The target is peptide-methionine (S)-S-oxide reductase from Alphaproteobacteria.

Target sequence: MFLEAWDALPLGTFHGEAAGRRYVVTRSVFAGGAAQKLVAEELGGTDYISANVYRLAAGARLKPCEMPEEKVVRFVRDLVPD

Starting binder: SVEKDEKGNYEMEFDIETEDGLIDVLVVLLKKDSSYDYEIPYEIASENFIVKGKISVSEEELESEIYEIAKKIVNQ

Co-folded model of the target and the binder:
Amino acid sequence: MFLEAWDALPLGTFHGEAAGRRYVVTRSVFAGGAAQKLVAEELGGTDYISANVYRLAAGARLKPCEMPEEKVVRFVRDLVPD
Amino acid sequence: SVEKDEKGNYEMEFDIETEDGLIDVLVVLLKKDSSYDYEIPYEIASENFIVKGKISVSEEELESEIYEIAKKIVNQ
Repeated sequence: MFLEAWDALPLGTFHGEAAGRRYVVTRSVFAGGAAQKLVAEELGGTDYISANVYRLAAGARLKPCEMPEEKVVRFVRDLVPD
Repeated sequence: SVEKDEKGNYEMEFDIETEDGLIDVLVVLLKKDSSYDYEIPYEIASENFIVKGKISVSEEELESEIYEIAKKIVNQ
């Protein structure tokens, strides 16, 4: 579901489309892959997505950066990399 | 703030001040149902790291002691 869609995205910087808008997207990994970050910026617009994913012994945690969780989940689900 | 998940694990979130500004930290403690296990495993996560440890303090001191550990980690 969400984590499957998240893991299917390219690592590093790439372009993609979500909901008819184009974005430059960067997915970064840290801590051996257990800590990850995604930042997306709309090309020619003002939309912005930022969130961390932590894979902990207690389970995965999605932590949006000053935005609703639903915004991040919808973006990742809809995003189609070029 | 301090919350519990459906499995009884504690979750805590702190904003910790550093020279470079505030760093958001997530802490998860794995609460077990063992009445004889006083060591509580924890994970402290931030953008660049995940640190694992165990803590053995009273429930009343748990939040403050975890905060001090997290503060030391981010201010290294």

All structures and outcomes here come from computed models of the binding interface, not from measurements.

What happens with A45→M, at a binder loop position that rests against the target's Y54? The modelled interface deteriorates sharply, and the binder can no longer be placed reliably. Methionine may be too long for the space alanine occupies.

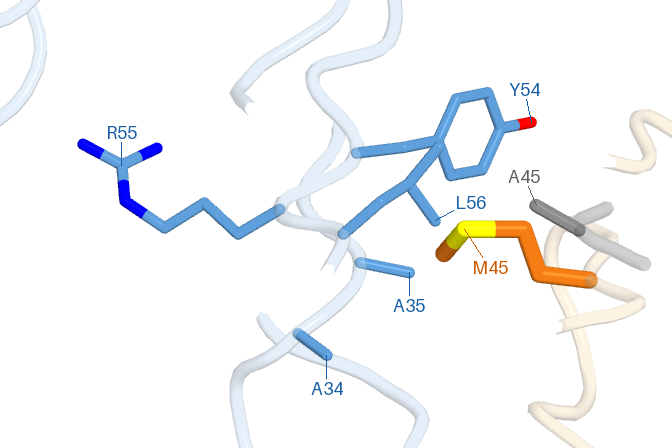
A45→M, with the old side chain in gray, the new one in orange and target residues, including Y54 and L56, in blue. These views use one predicted model apiece and draw its polar contacts as dashes; the discussion ignores those that don't recur across predictions.

Does I66→M matter, given that this residue in the binder's first helix makes no lasting contact with the target? Predicted affinity is higher, and the variant becomes the running best. Methionine also stays off the target, while binder V28 and E43 lose their packing against target A58 and A57, respectively. The contacts do not explain the gain.

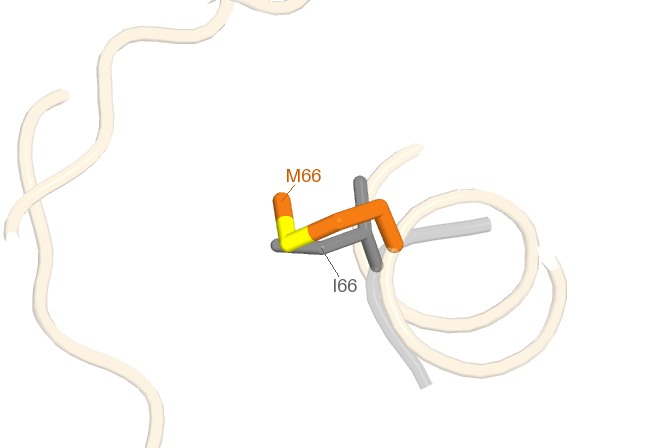
I66→M, with no target residue near enough to show.

What does L26→A do in the binder's third strand, where leucine lies against the target's Y54, R61 and K63? Predicted affinity is much lower. Alanine only grazes Y54 and K63, and binder E11 loses a salt bridge to K63. Leucine probably supplies nonpolar cover for the tyrosine ring and the long stems of the charged residues, which a methyl group cannot match.

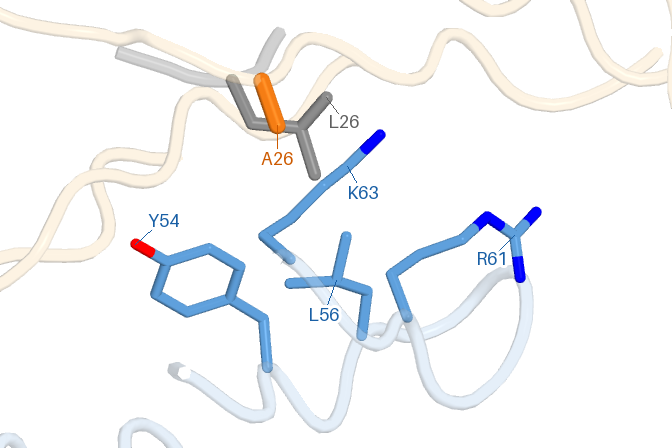
L26→A beside target Y54, L56, R61 and K63.

How about L22→T, on the same strand but out of regular contact with the target? The modelled interface is essentially unchanged, and the running best keeps leucine. Threonine does not engage the target either.

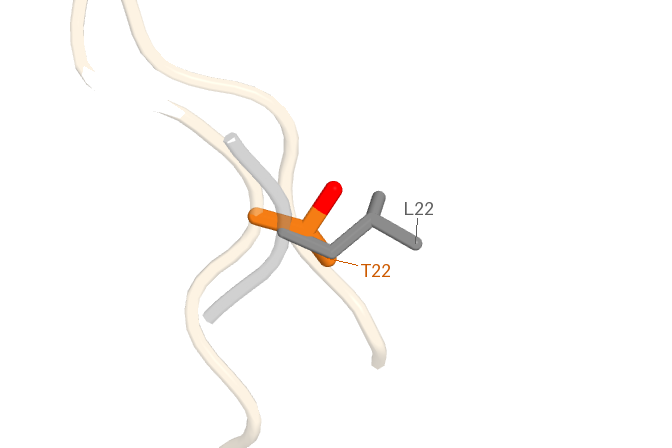
L22→T, with no target residue in range.

What comes of combining L30→A, F49→M and I50→F? In the binder's third strand, L30 touches target A57 and A58; in its fifth, F49 brushes target A31 and I50 sits against A34, A35 and L56. The modelled interface deteriorates greatly. Positions 30 and 49 fall out of contact, and F50 keeps A34 and L56 but loses A35. Poorer nonpolar packing is a likely cause, though no single change can be blamed.

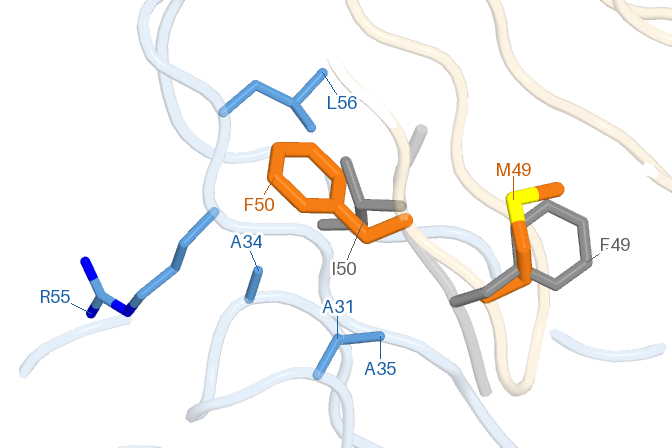
I50→F and F49→M near target A31, A34, A35 and L56.

What if E43→K reverses a charge in the binder's fourth strand, where glutamate touches target L56 and hydrogen-bonds to the backbone of A57? The result is far lower predicted affinity. The binder shifts, with the new lysine close to the target's K37, and binder L26 and A45 lose contact with target Y54. Repulsion between the lysines and loss of the hydrogen bond plausibly both contribute.

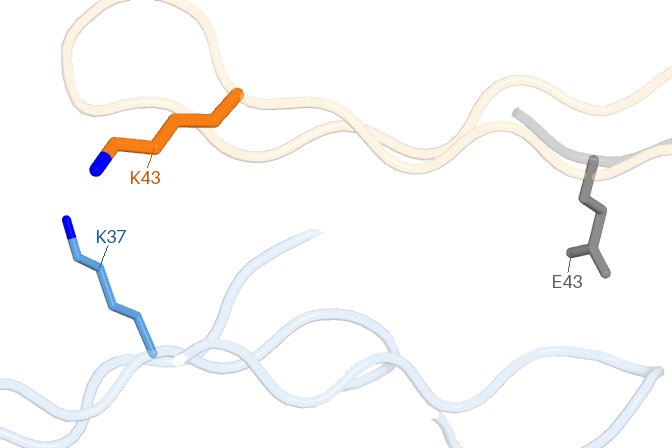
E43→K near target K37, with the old binder laid onto the new pose.

How does A45→S fare, adding a hydroxyl to the loop alanine that meets target Y54? The modelled interface improves, and S45 joins M66 in the running best. Serine itself has no lasting contact, but the binder moves: its D24 gains a salt bridge to target K63, and its E39 reaches L56 and hydrogen-bonds to the backbone of A57. Binder D5 and E11 give up salt bridges to R61 and K63, respectively, and binder L26 leaves Y54. A small polar residue may favor this new seating.

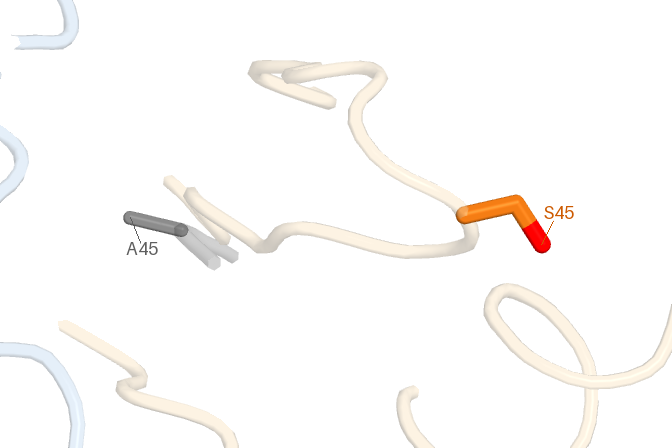
A45→S, with the old binder laid onto the new pose and no target residue close enough to draw.

What follows from E11→F, I44→L and N48→T together? Binder E11, in the second strand, forms a salt bridge with target R61, and binder I44, in the fourth, has no regular partner. In the fifth, N48 lies against target F30 and Y54 and hydrogen-bonds to N52 and Y54. Predicted affinity drops steeply. F11 trades the salt bridge for packing against A58 and R61, L44 stays out of contact, and T48 touches F30 and A35 without the hydrogen bonds. The lost polar contacts may matter, but the changes cannot be separated.

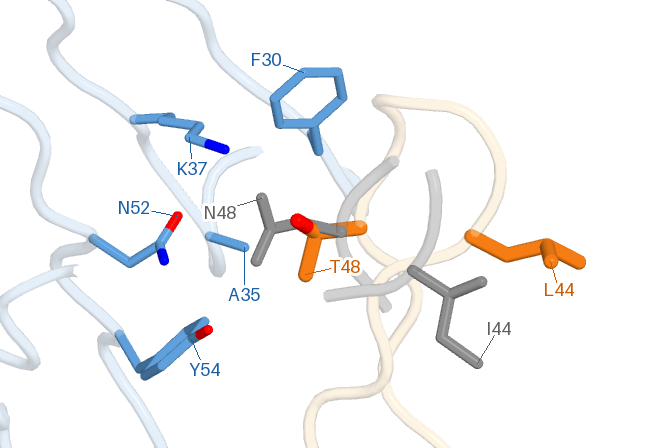
N48→T and I44→L with target F30, A35, K37, N52 and Y54.

What does L22→T do now that the binder carries S45, with its L22 still off the target? This time the modelled interface deteriorates markedly. Threonine makes no lasting contact, yet the binder shifts, and its D24 and E39 lose their links to target K63, L56 and A57. Local contacts do not explain the shift, but a change's effect can evidently depend on the rest of the sequence.

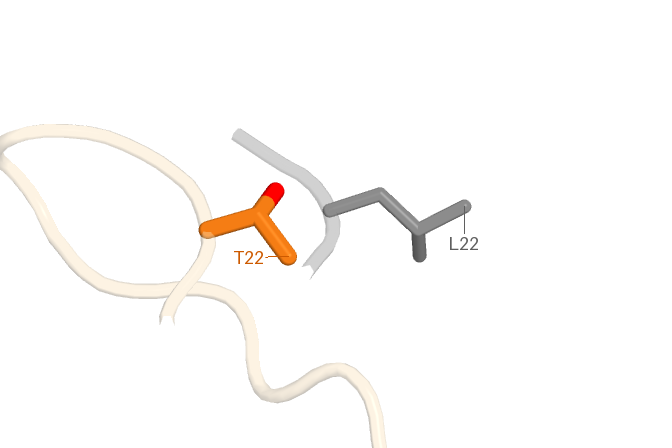
L22→T, with no target residue near enough to appear.

And N48→L by itself, replacing the asparagine that touches target F30 and hydrogen-bonds to N52 and Y54? Predicted affinity ends up far lower. Leucine reaches only F30, the binder moves, and its E13 and D24 lose their salt bridges to target K63. In this variant, leucine seems to gain no packing to offset the missing hydrogen bonds.

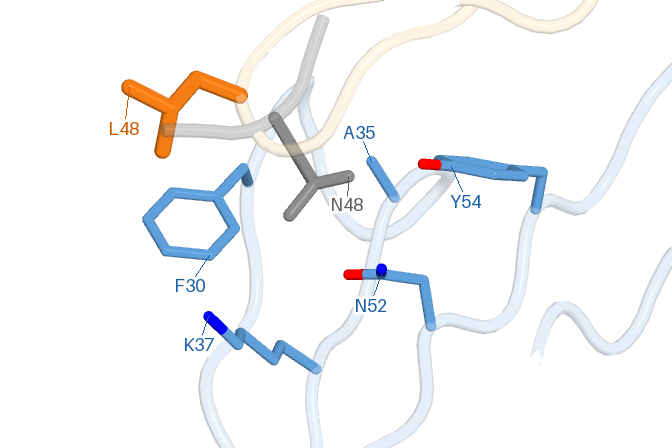
N48→L among target F30, A35, K37, N52 and Y54.

How does the binder respond to L26→W, S46→M and I50→W? Its L26 touches target R61, its loop residue S46 skims F30, and its I50 nestles among A31, A34, A35, Y54 and L56. The modelled interface deteriorates severely, leaving no dependable placement. All three side chains grow, so crowding is plausible, though its source is unclear.

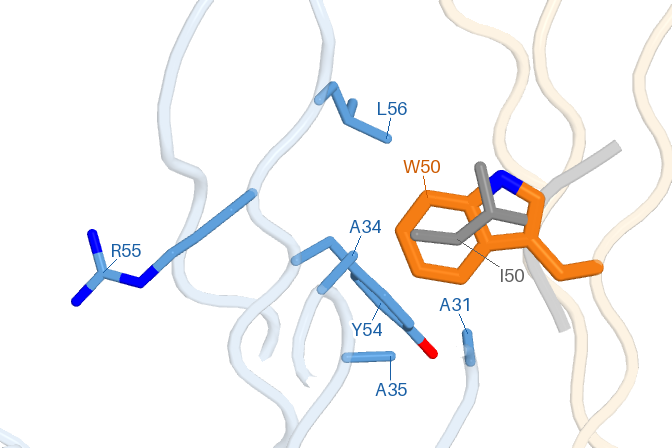
I50→W beside target A31, A34, A35, Y54 and L56.

What about N48→S, a shorter polar residue where asparagine meets target F30, N52 and Y54? Predicted affinity is much lower than for the running best. Serine retains only F30, and as the binder shifts, its D24 loses target K63 and its E39 loses L56 and the bond to A57. Polarity alone appears insufficient, perhaps because serine lacks the reach.

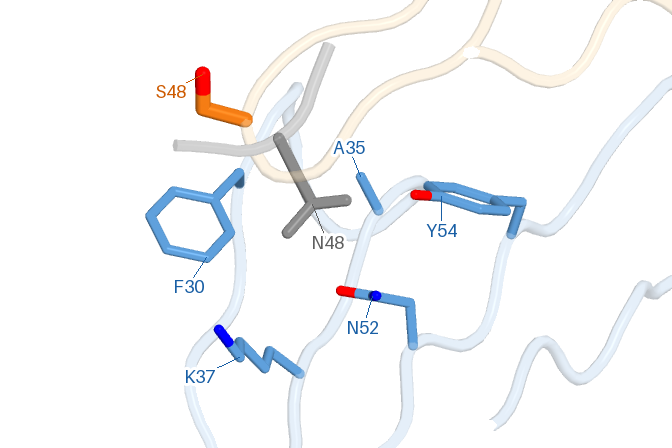
N48→S with target F30, A35, K37, N52 and Y54.

Where does S45→L lead, at a loop serine with no regular target contact? The modelled interface deteriorates heavily, and no trustworthy bound arrangement emerges. Together with the methionine result, this suggests that binder position 45 has room only for small residues such as alanine or serine.

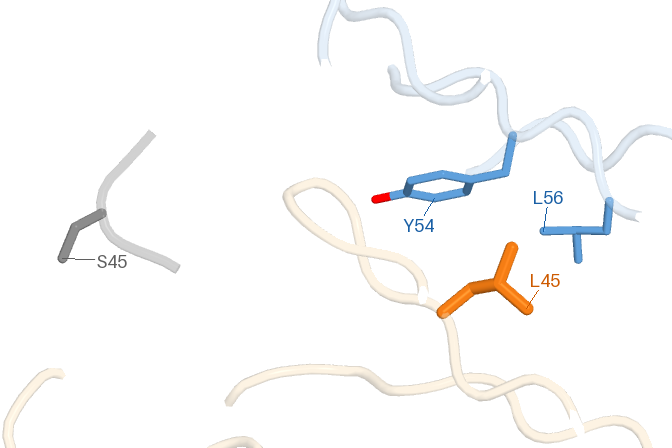
S45→L near target Y54 and L56, with the variant laid onto the earlier design's pose.

What is the effect of E39→D in the binder's fourth strand, where glutamate lies against target L56 and A57 and hydrogen-bonds to the latter's backbone? Predicted affinity falls a long way. Aspartate holds no lasting contact, the binder moves, and its P41 comes away from target Y54 and L56. Since the charge is the same, glutamate's extra methylene probably provides the necessary reach.

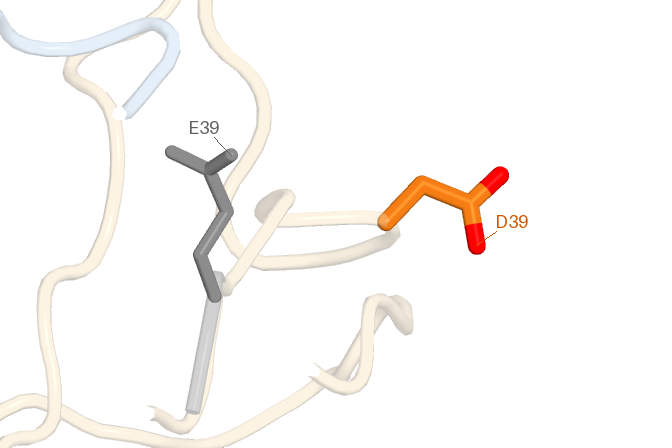
E39→D, with the old binder laid onto the new pose and no target residue in range.

What happens when P41→F, S46→G and N48→D come together? Binder P41, in the fourth strand, rests on target Y54 and L56, binder S46 grazes F30, and binder N48 engages F30, N52 and Y54. The modelled interface deteriorates drastically, and the binder's position becomes uncertain. Added bulk, a looser loop or a partly buried charge could each be responsible.

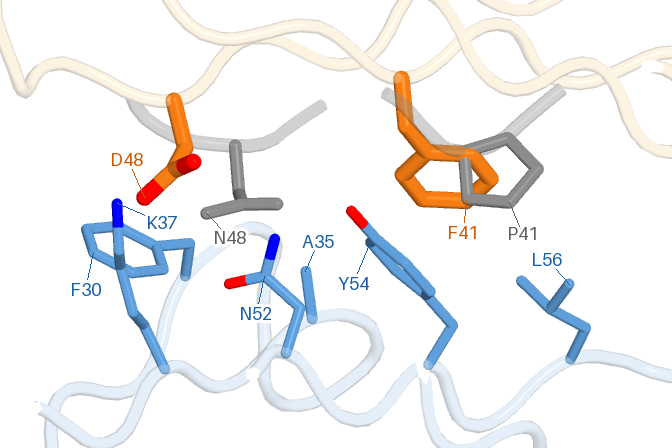
N48→D and P41→F near target F30, K37, N52, Y54 and L56.

How do I23→V, N48→L and V57→A fare as a set? Binder I23, in the third strand, and V57, in a loop, have no regular target contact, while its N48 touches target F30 and hydrogen-bonds to N52 and Y54. Predicted affinity is higher, and all three changes enter the running best. Leucine now fits against target F30, A35, Q36, K37, N52 and Y54; binder E47 gains F30, and binder E43 loses packing against K37. Because N48→L alone lowered predicted affinity, one or both companions probably help leucine settle, perhaps by adjusting the binder's fold, though neither engages the target.

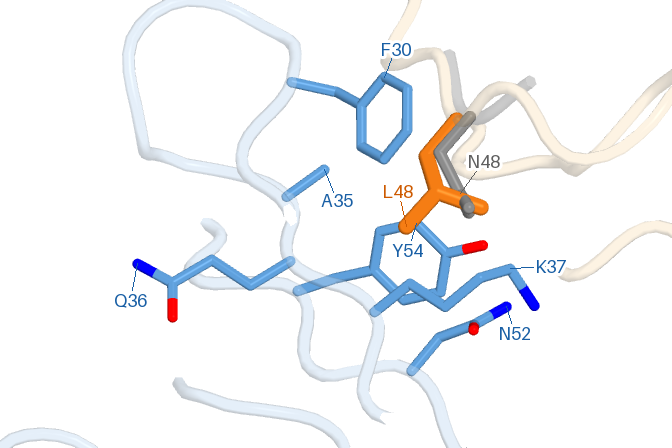
N48→L among target F30, A35, Q36, K37, N52 and Y54.

This variant is the best overall, carrying I23→V, A45→S, N48→L, V57→A and I66→M. Its interface is modelled with confidence, and its predicted affinity is far higher than the starting binder's.

Final binder: SVEKDEKGNYEMEFDIETEDGLVDVLVVLLKKDSSYDYEIPYEISSELFIVKGKISASEEELESEMYEIAKKIVNQ

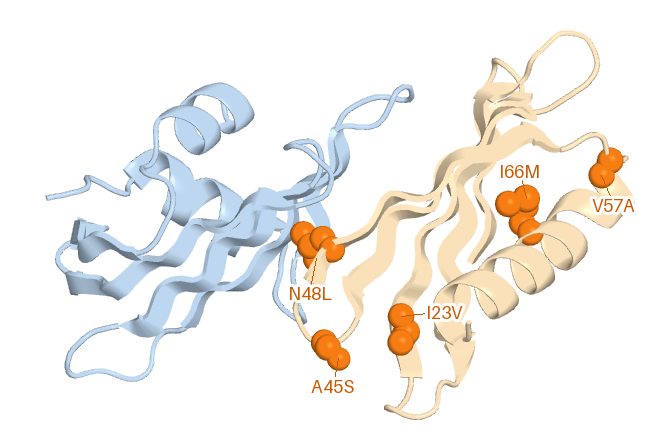
The final complex, with the target in pale blue, the binder in pale orange and side chains that differ from the start as orange spheres.

So what does this target want from a binder? The predictions favor strands that present medium-sized nonpolar side chains: binder L48 and I50 against the patch around target F30, A35 and Y54, binder V28, L30 and P41 across target Y54 and L56 to A58, and binder L26 against R61. Acidic residues complete the face, with binder E11 paired to target R61, E13 and D24 to target K63, and E43 to target K37, while binder E39 has the length to reach the backbone of A57 and A58.

They also favor a small residue at binder position 45, with serine the best tried. They disfavor bulk there, alanine at 26, aspartate at 39, lysine at 43, serine at 48, and enlarging 26, 46 and 50 together. Positions away from the interface count too: methionine is preferred at 66, leucine is worth keeping at 22, and leucine at 48 is favored only in the variant that also carries the binder's V23 and A57.